# A minibinder for the C-deglycosylation enzyme beta subunit

The target was the C-deglycosylation enzyme beta subunit from Bacillota.

Target sequence: MAFAMRMKLNNQIIKEDSFKSMYINGKKHGFEFDVQLAYYRGHYLSDIDLLEVYCDGEKMPEEAVTFELNGKEMPIYKLKYAVTEFWSQVQLAKIRVIKKDGLDVGEHELELKLMLRVPYMQMGPDHQYMPLDSGDTVTVTIND

Starting binder: GYLVALELTDEDGNTIVFKSSELVPDEAIDAIMRIAWQGVVNPEYTLRDMARDMQRQINEFSDPVNKAALQEFLDQLEEIIRNQ

Predicted starting complex, target first:
Amino acid sequence: MAFAMRMKLNNQIIKEDSFKSMYINGKKHGFEFDVQLAYYRGHYLSDIDLLEVYCDGEKMPEEAVTFELNGKEMPIYKLKYAVTEFWSQVQLAKIRVIKKDGLDVGEHELELKLMLRVPYMQMGPDHQYMPLDSGDTVTVTIND
Amino acid sequence: GYLVALELTDEDGNTIVFKSSELVPDEAIDAIMRIAWQGVVNPEYTLRDMARDMQRQINEFSDPVNKAALQEFLDQLEEIIRNQ
């Protein structure tokens, strides 16, 4: 048989209590949240095949999103080159999203699409890695 | 441990879904991933082959928590096989 496989390990990936608005000069300019890996084996950041943020069904522009691990903040397009930056399951990464005027007061749906490749096996004529679905969807509340 | 959802889609677009009801220990997750990966990379690997490999892994585990976690997936797989 030939299957397409998707596996999702589901614990709290988006740390809901970490969600907050970002401010410049007293004005909202976006939001941030912490992310934990679902899998006990860590990943190099170059193993991230997809990282997208959706808010209320709207995709945040890639250029508006940054990823921070161990105090090193980088734009999404640089993740594929981060072959020496290791993300372990016990480390929280921080995702920041620039958005004009931030999010309005109230409830919002936050979706993280996060796909990681499993590096220990390559298969097929294109040496494809097995994908690991590490995304999450949560409801967050803005009070400010 | 983690709650695990595994989705296998065949060539015809039919999807089989396995879900754990309890947290699955990391070692059992590794075994599930390794066994399921055989179905992706080996076109001759059958659902019965997968069930055999899950049973073998259950027998090799010494920890009853690992055994029970993988047994839950095997039970779901065996039900699917029976209904074919």

All structures were predicted, and effects on binding were judged from their computed interface scores rather than measured.

## The strand edge and nearby loops

The first candidate, p.Thr46Asp, left computed binding essentially unchanged. Neither side chain at this binder loop position touched the target consistently. The starting design remained the parent sequence.

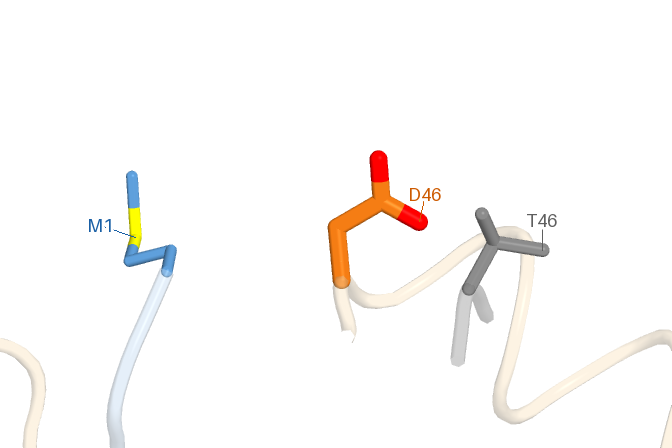
Binder mutation p.Thr46Asp near target Met1, with the old side chain in gray, the new one in orange and target residues in blue. Only one of the repeated predictions is pictured each time, with dashes for its possible hydrogen bonds; some don't hold up in repeat predictions, and the text doesn't count them.

With p.Leu8Gly and p.Val40Ile together, predicted affinity fell, and the candidate was dropped. Leu8, on the binder's first strand, had rested against target Phe3 and Met5, and Val40, on its first helix, against Met5. No reliable pose emerged. Glycine may have left a cavity and loosened the strand, although isoleucine's bulk could also have contributed.

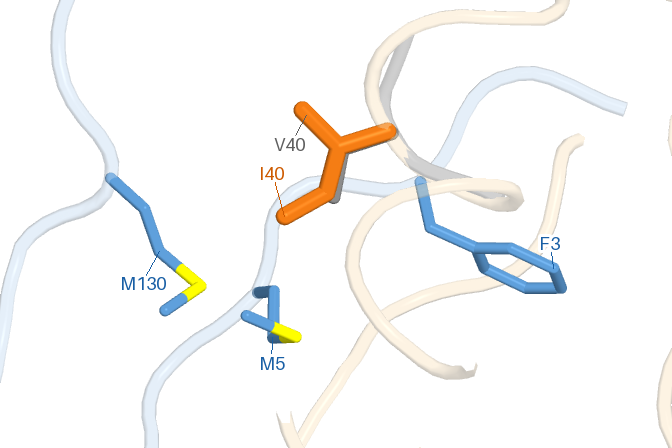
Mutation p.Val40Ile laid onto the earlier pose, with target Phe3, Met5 and Met130.

The pairing of p.Glu7Pro and p.Tyr45Trp ranked far lower and was discarded. Binder Glu7 and Tyr45 had formed main-chain hydrogen bonds with target Arg6 and Met1, respectively, but the new complex could not be placed with confidence. Proline lacks an amide hydrogen and plausibly disrupted strand pairing, though it was not tested alone.

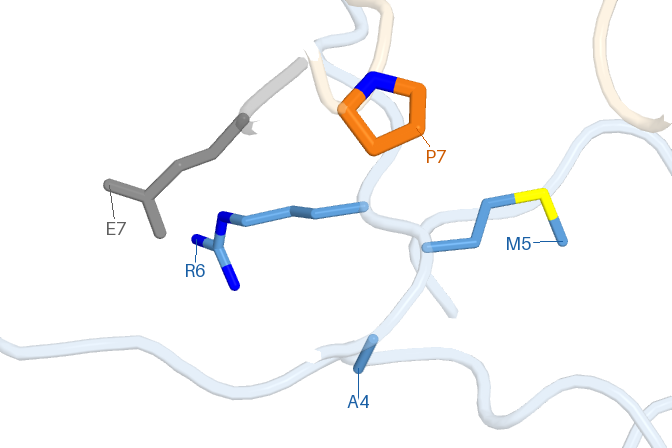
Mutation p.Glu7Pro beside target Ala4, Met5 and Arg6.

## The first helix and its flanking loops

Computed binding went up with p.Asp26Asn, which entered the parent sequence. This helix residue kept its packing against target Tyr40 and added a hydrogen bond, involving backbone, to Tyr39. Unlike aspartate, asparagine can donate a side-chain hydrogen bond, and it is easier to bury, which may have suited this aromatic patch. Farther along, binder Trp37 and Val41 reached target Gln128 and Gly124.

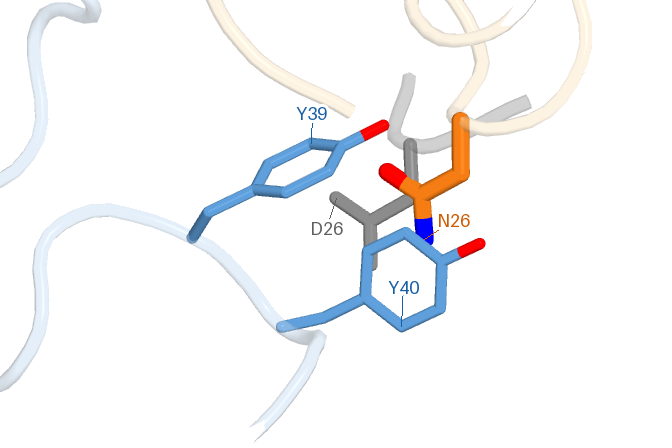
Mutation p.Asp26Asn beside target Tyr39 and Tyr40.

Next, p.Leu23Gly proved far inferior by the score and was not kept. This binder loop leucine had only grazed target Asn10, yet the candidate had no dependable pose. So small a contact hardly explained the result; leucine may have supported the binder's own fold.

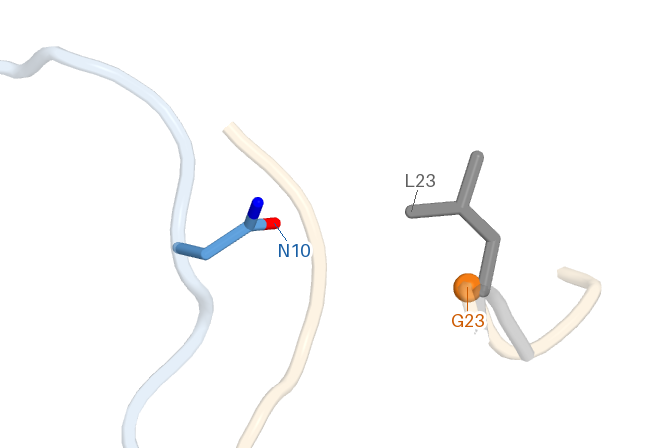
Mutation p.Leu23Gly laid onto the earlier pose, with target Asn10.

Combining p.Met33Ser and p.Ala36Glu sent predicted affinity sharply down, so the parent sequence stood. Binder Met33 had nestled among target Met7, Tyr39, Met121 and Met130, while Ala36 lay against Met5. The new pose was uncertain. A short polar group and a charge probably suited this greasy surface poorly, but their effects could not be separated.

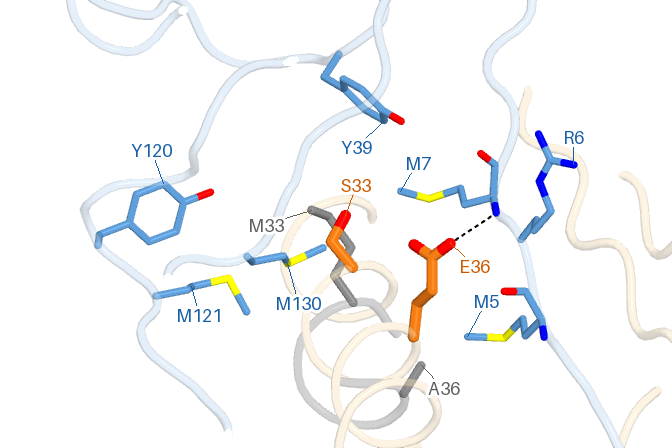
Mutations p.Met33Ser and p.Ala36Glu with target Met5, Arg6, Met7, Tyr39, Tyr120, Met121 and Met130.

The candidate carrying p.Tyr45Leu ranked higher and became the parent sequence. Tyr45 had by then lost steady contact with the target, and leucine restored the loop's main-chain hydrogen bond to target Met1. Binder Glu11 also met target Ala2, and Arg34 met Met121 and Met123, while Gly39 lost its backbone bond to target Phe3. The benefit may have come indirectly, from how the binder settled.

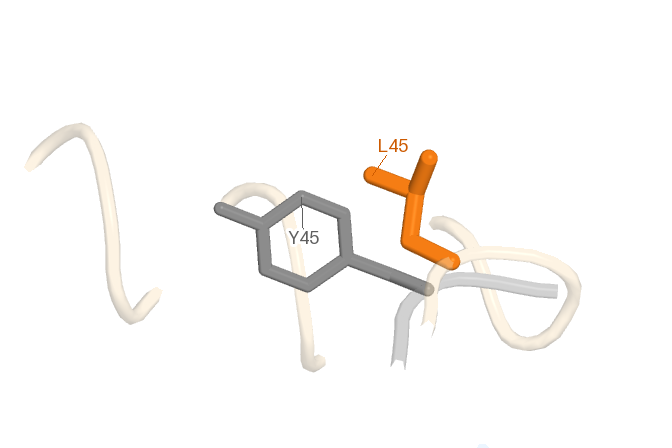
Mutation p.Tyr45Leu, with no target residue close enough to be drawn.

## The paired strand and its neighbors

Predicted affinity rose with p.Leu3Tyr and p.Ala5Glu, and both were carried forward. The two positions kept their main-chain bonds to target Asn10 and Lys8, respectively, although position 3 lost its other Asn10 contacts. Binder Glu7 now lay against target Arg6, and Ile29 against Leu9. Added negative charge near Arg6 and Lys8 might have helped, but Glu5 showed no salt bridge, and neither mutation could be credited alone.

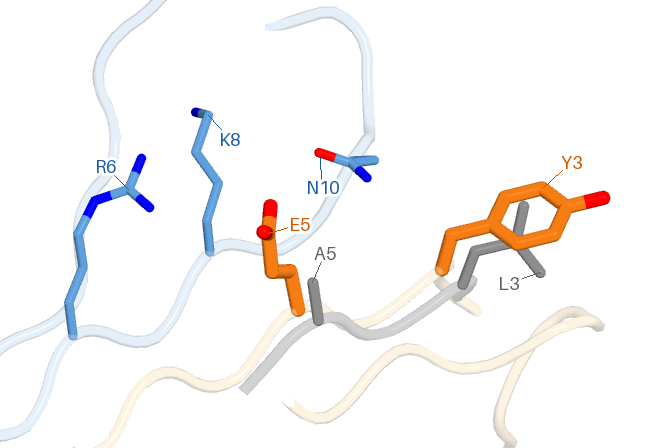
Mutations p.Leu3Tyr and p.Ala5Glu along target Arg6, Lys8 and Asn10.

A candidate with p.Tyr3Arg and p.Ile32Val was inferior by the score and was set aside. Arginine lost the main-chain bond to target Asn10 and merely brushed Lys8, Leu9 and Asn10. On the helix, valine packed against target Met7, which isoleucine had scarcely reached. Weaker strand pairing, perhaps from a positive charge near Lys8, may have outweighed that contact.

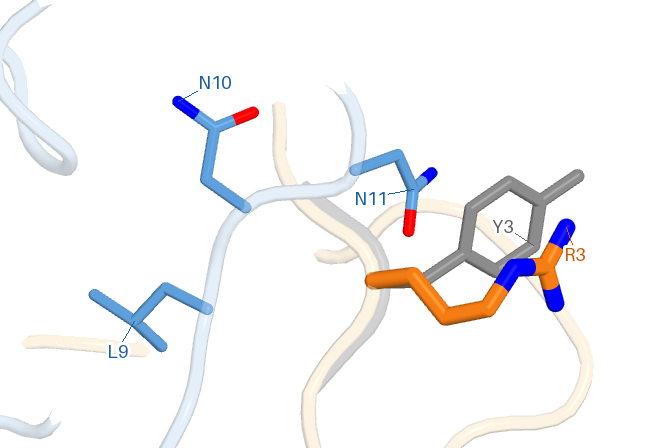
Mutation p.Tyr3Arg beside target Leu9, Asn10 and Asn11.

Computed binding went down when p.Leu8Trp was joined by p.Ile16Met, and neither was retained. Tryptophan kept leucine's contact with target Met5 but lost Phe3. Methionine, on the binder's second strand, also lost Phe3, as did binder Asp10. The aliphatic pair Leu8 and Ile16 apparently fitted that ring better than their replacements.

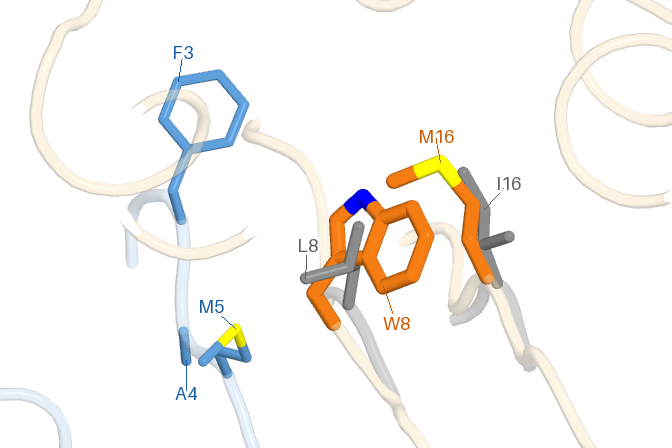
Mutations p.Leu8Trp and p.Ile16Met near target Phe3, Ala4 and Met5.

The combination of p.Glu7Thr and p.Ile32Ala ranked lower, leaving the parent sequence in place. Threonine preserved the main-chain bond to target Arg6 but gave up glutamate's salt bridge and packing there. Alanine lost isoleucine's faint touch on target Met7, and neighboring binder Met33 lost target Met121. Either the missing charge pair or thinner helix packing could have been responsible.

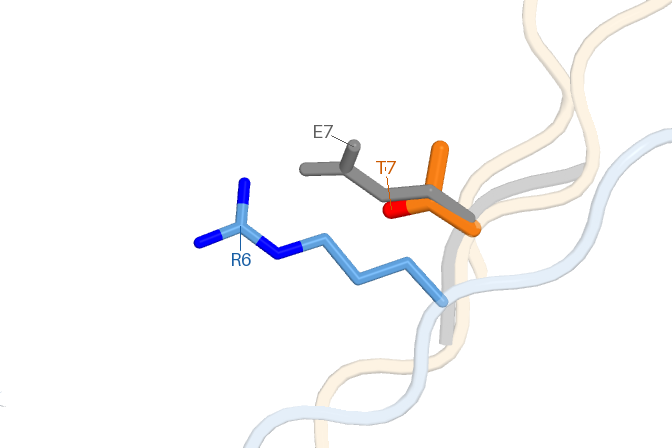
Mutation p.Glu7Thr opposite target Arg6.

On its own, p.Tyr2Leu made predicted affinity fall, and it was rejected. Leucine in this binder loop still packed against target Leu9, Asn11 and Tyr39, and added Ala38. It could not, however, make tyrosine's hydrogen bonds to Gln89 and the Tyr40 backbone. The site seemed to reward a hydroxyl as well as hydrophobic bulk.

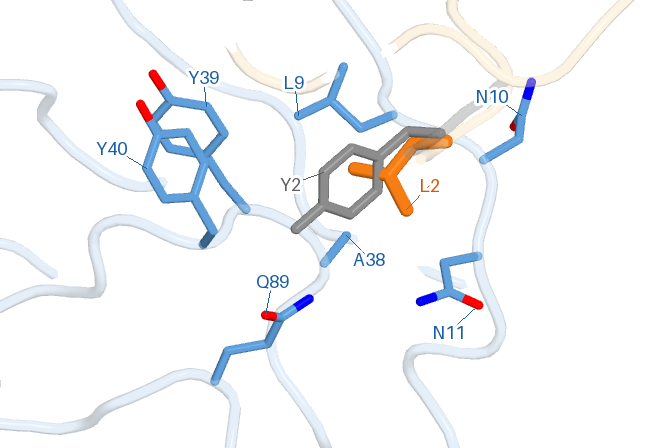
Mutation p.Tyr2Leu among target Leu9, Asn10, Asn11, Ala38, Tyr39, Tyr40 and Gln89.

## The helical face and surrounding positions

With p.Trp37Thr, computed binding went down steeply, and tryptophan stayed. Its large ring had packed against target Met5, Met121, Met123, Gln128, Tyr129, Met130 and Pro131, and the residue had hydrogen-bonded to the backbone of Met121 and Gln128. Threonine reached only Met121, and distant binder Tyr2 also lost its hydrogen bonds. Trp37 therefore appeared to anchor the whole pose.

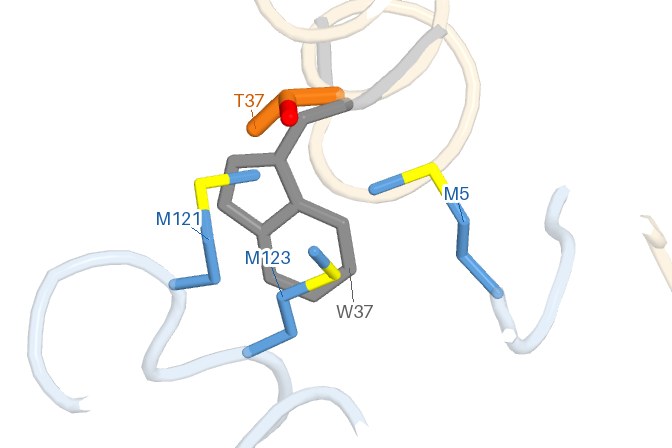
Mutation p.Trp37Thr, with the old binder laid onto the new pose, near target Met5, Met121 and Met123.

Three mutations in the first strand, p.Glu5Ala, p.Leu6Phe and p.Asp10Gly, gave a lower-ranking candidate that went no further. Alanine kept the main-chain bond to target Lys8. Phenylalanine packed against target Met7 instead of leucine's partner, Met5, and glycine only skimmed Ala2 and Phe3, where aspartate had leaned on Phe3. Altered packing, lost charge or a floppier strand might each have mattered.

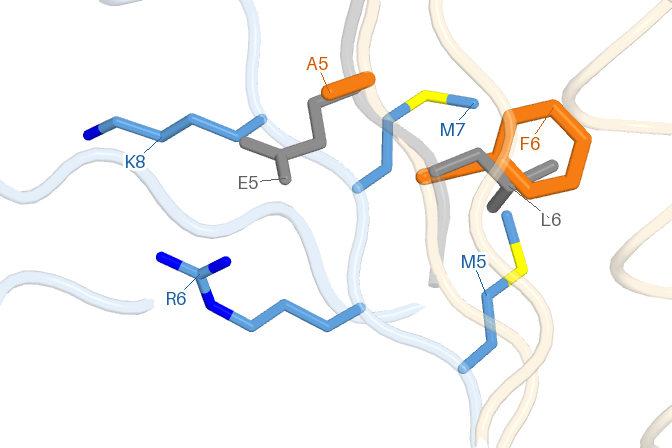
Mutations p.Glu5Ala and p.Leu6Phe along target Met5, Arg6, Met7 and Lys8.

Together, p.Asp10Ala, p.Asp30Glu and p.Ala36Trp were superior by the score and formed the new parent sequence. Alanine kept the contact with target Phe3 without placing a charge beside its ring. Glutamate retained the hydrogen bonds to target Tyr39 and Tyr40 and the salt bridge to Arg41, and its longer chain also packed against Tyr39. Tryptophan offered target Met5 a broader nonpolar surface than alanine had. All were plausible gains, but none was isolated.

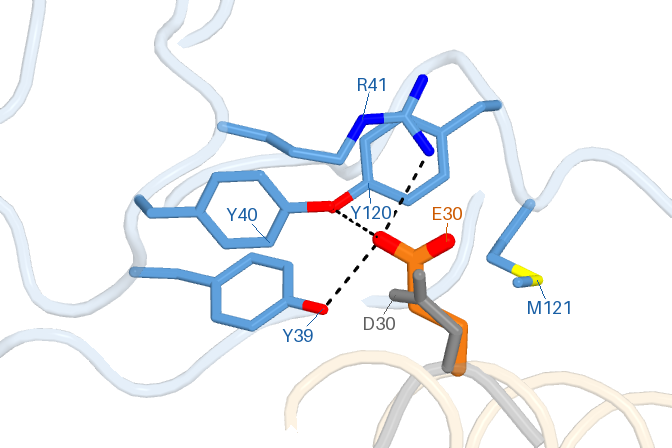
Mutation p.Asp30Glu with target Tyr39, Tyr40, Arg41, Tyr120 and Met121.

Predicted affinity fell markedly with p.Tyr3Leu, p.Leu45Tyr and p.Ser62Asp, so these were abandoned. Leu3 kept tyrosine's contacts with target Asn10 and added a hydrogen bond. Position 45 hardly reached target Met1 with either side chain, and position 62 had no steady partner. Elsewhere, binder Ile16 lost target Phe3, Glu30 lost its packing on Tyr39, and Trp37 lost its bond to the Met121 backbone. Two mutations reversed earlier accepted changes, but their own contacts did not explain the drop.

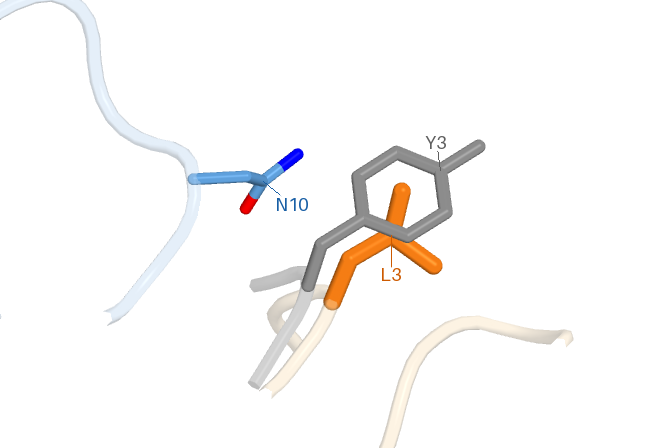
Mutation p.Tyr3Leu beside target Asn10.

## The interface as a whole

The best design carried p.Leu3Tyr, p.Ala5Glu, p.Asp10Ala, p.Asp26Asn, p.Asp30Glu, p.Ala36Trp and p.Tyr45Leu. It ranked far higher than the start, and its interface was confidently predicted.

Final binder: GYYVELELTAEDGNTIVFKSSELVPNEAIEAIMRIWWQGVVNPELTLRDMARDMQRQINEFSDPVNKAALQEFLDQLEEIIRNQ

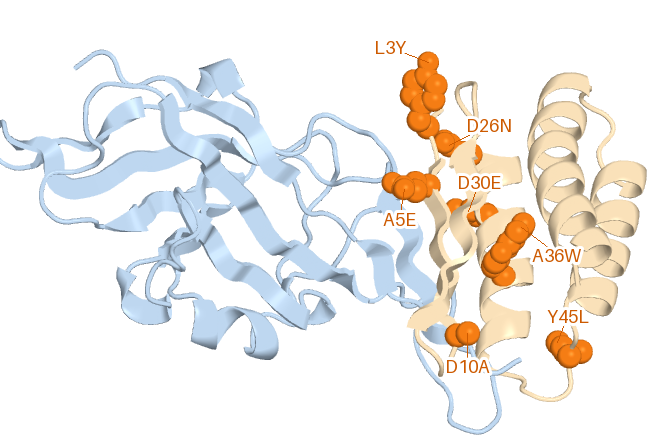
The final complex, with the target pale blue, the binder pale orange and side chains that differ from the start as orange spheres.

The predictions favored a binder strand whose positions 3, 5, 7 and 9 paired through the main chain with target Asn10, Lys8, Arg6 and Ala4. Glutamate suited positions 5 and 7, near the target's basic residues, while Leu6, Leu8 and Ile16 covered target Met5 and Phe3. Position 2 favored tyrosine over leucine, probably for its hydrogen bonds.

On the helix, the predictions favored Trp37 against the target's methionine-rich surface, flanked by nonpolar Met33, Trp36 and Val40. Beside target Tyr39, Tyr40 and Arg41, they favored a neutral amide at position 26 and an acid at position 30. Leucine was preferred at loop positions 23 and 45 despite little direct contact.

The clearest things to avoid in these models were shrinking binder Trp37, removing the Leu23 side chain and losing Tyr2's hydrogen bonds. Less certainly, since they came in combinations, the predictions also disfavored proline or glycine in the paired strand, arginine at position 3, and small polar or charged residues at positions 33 and 36.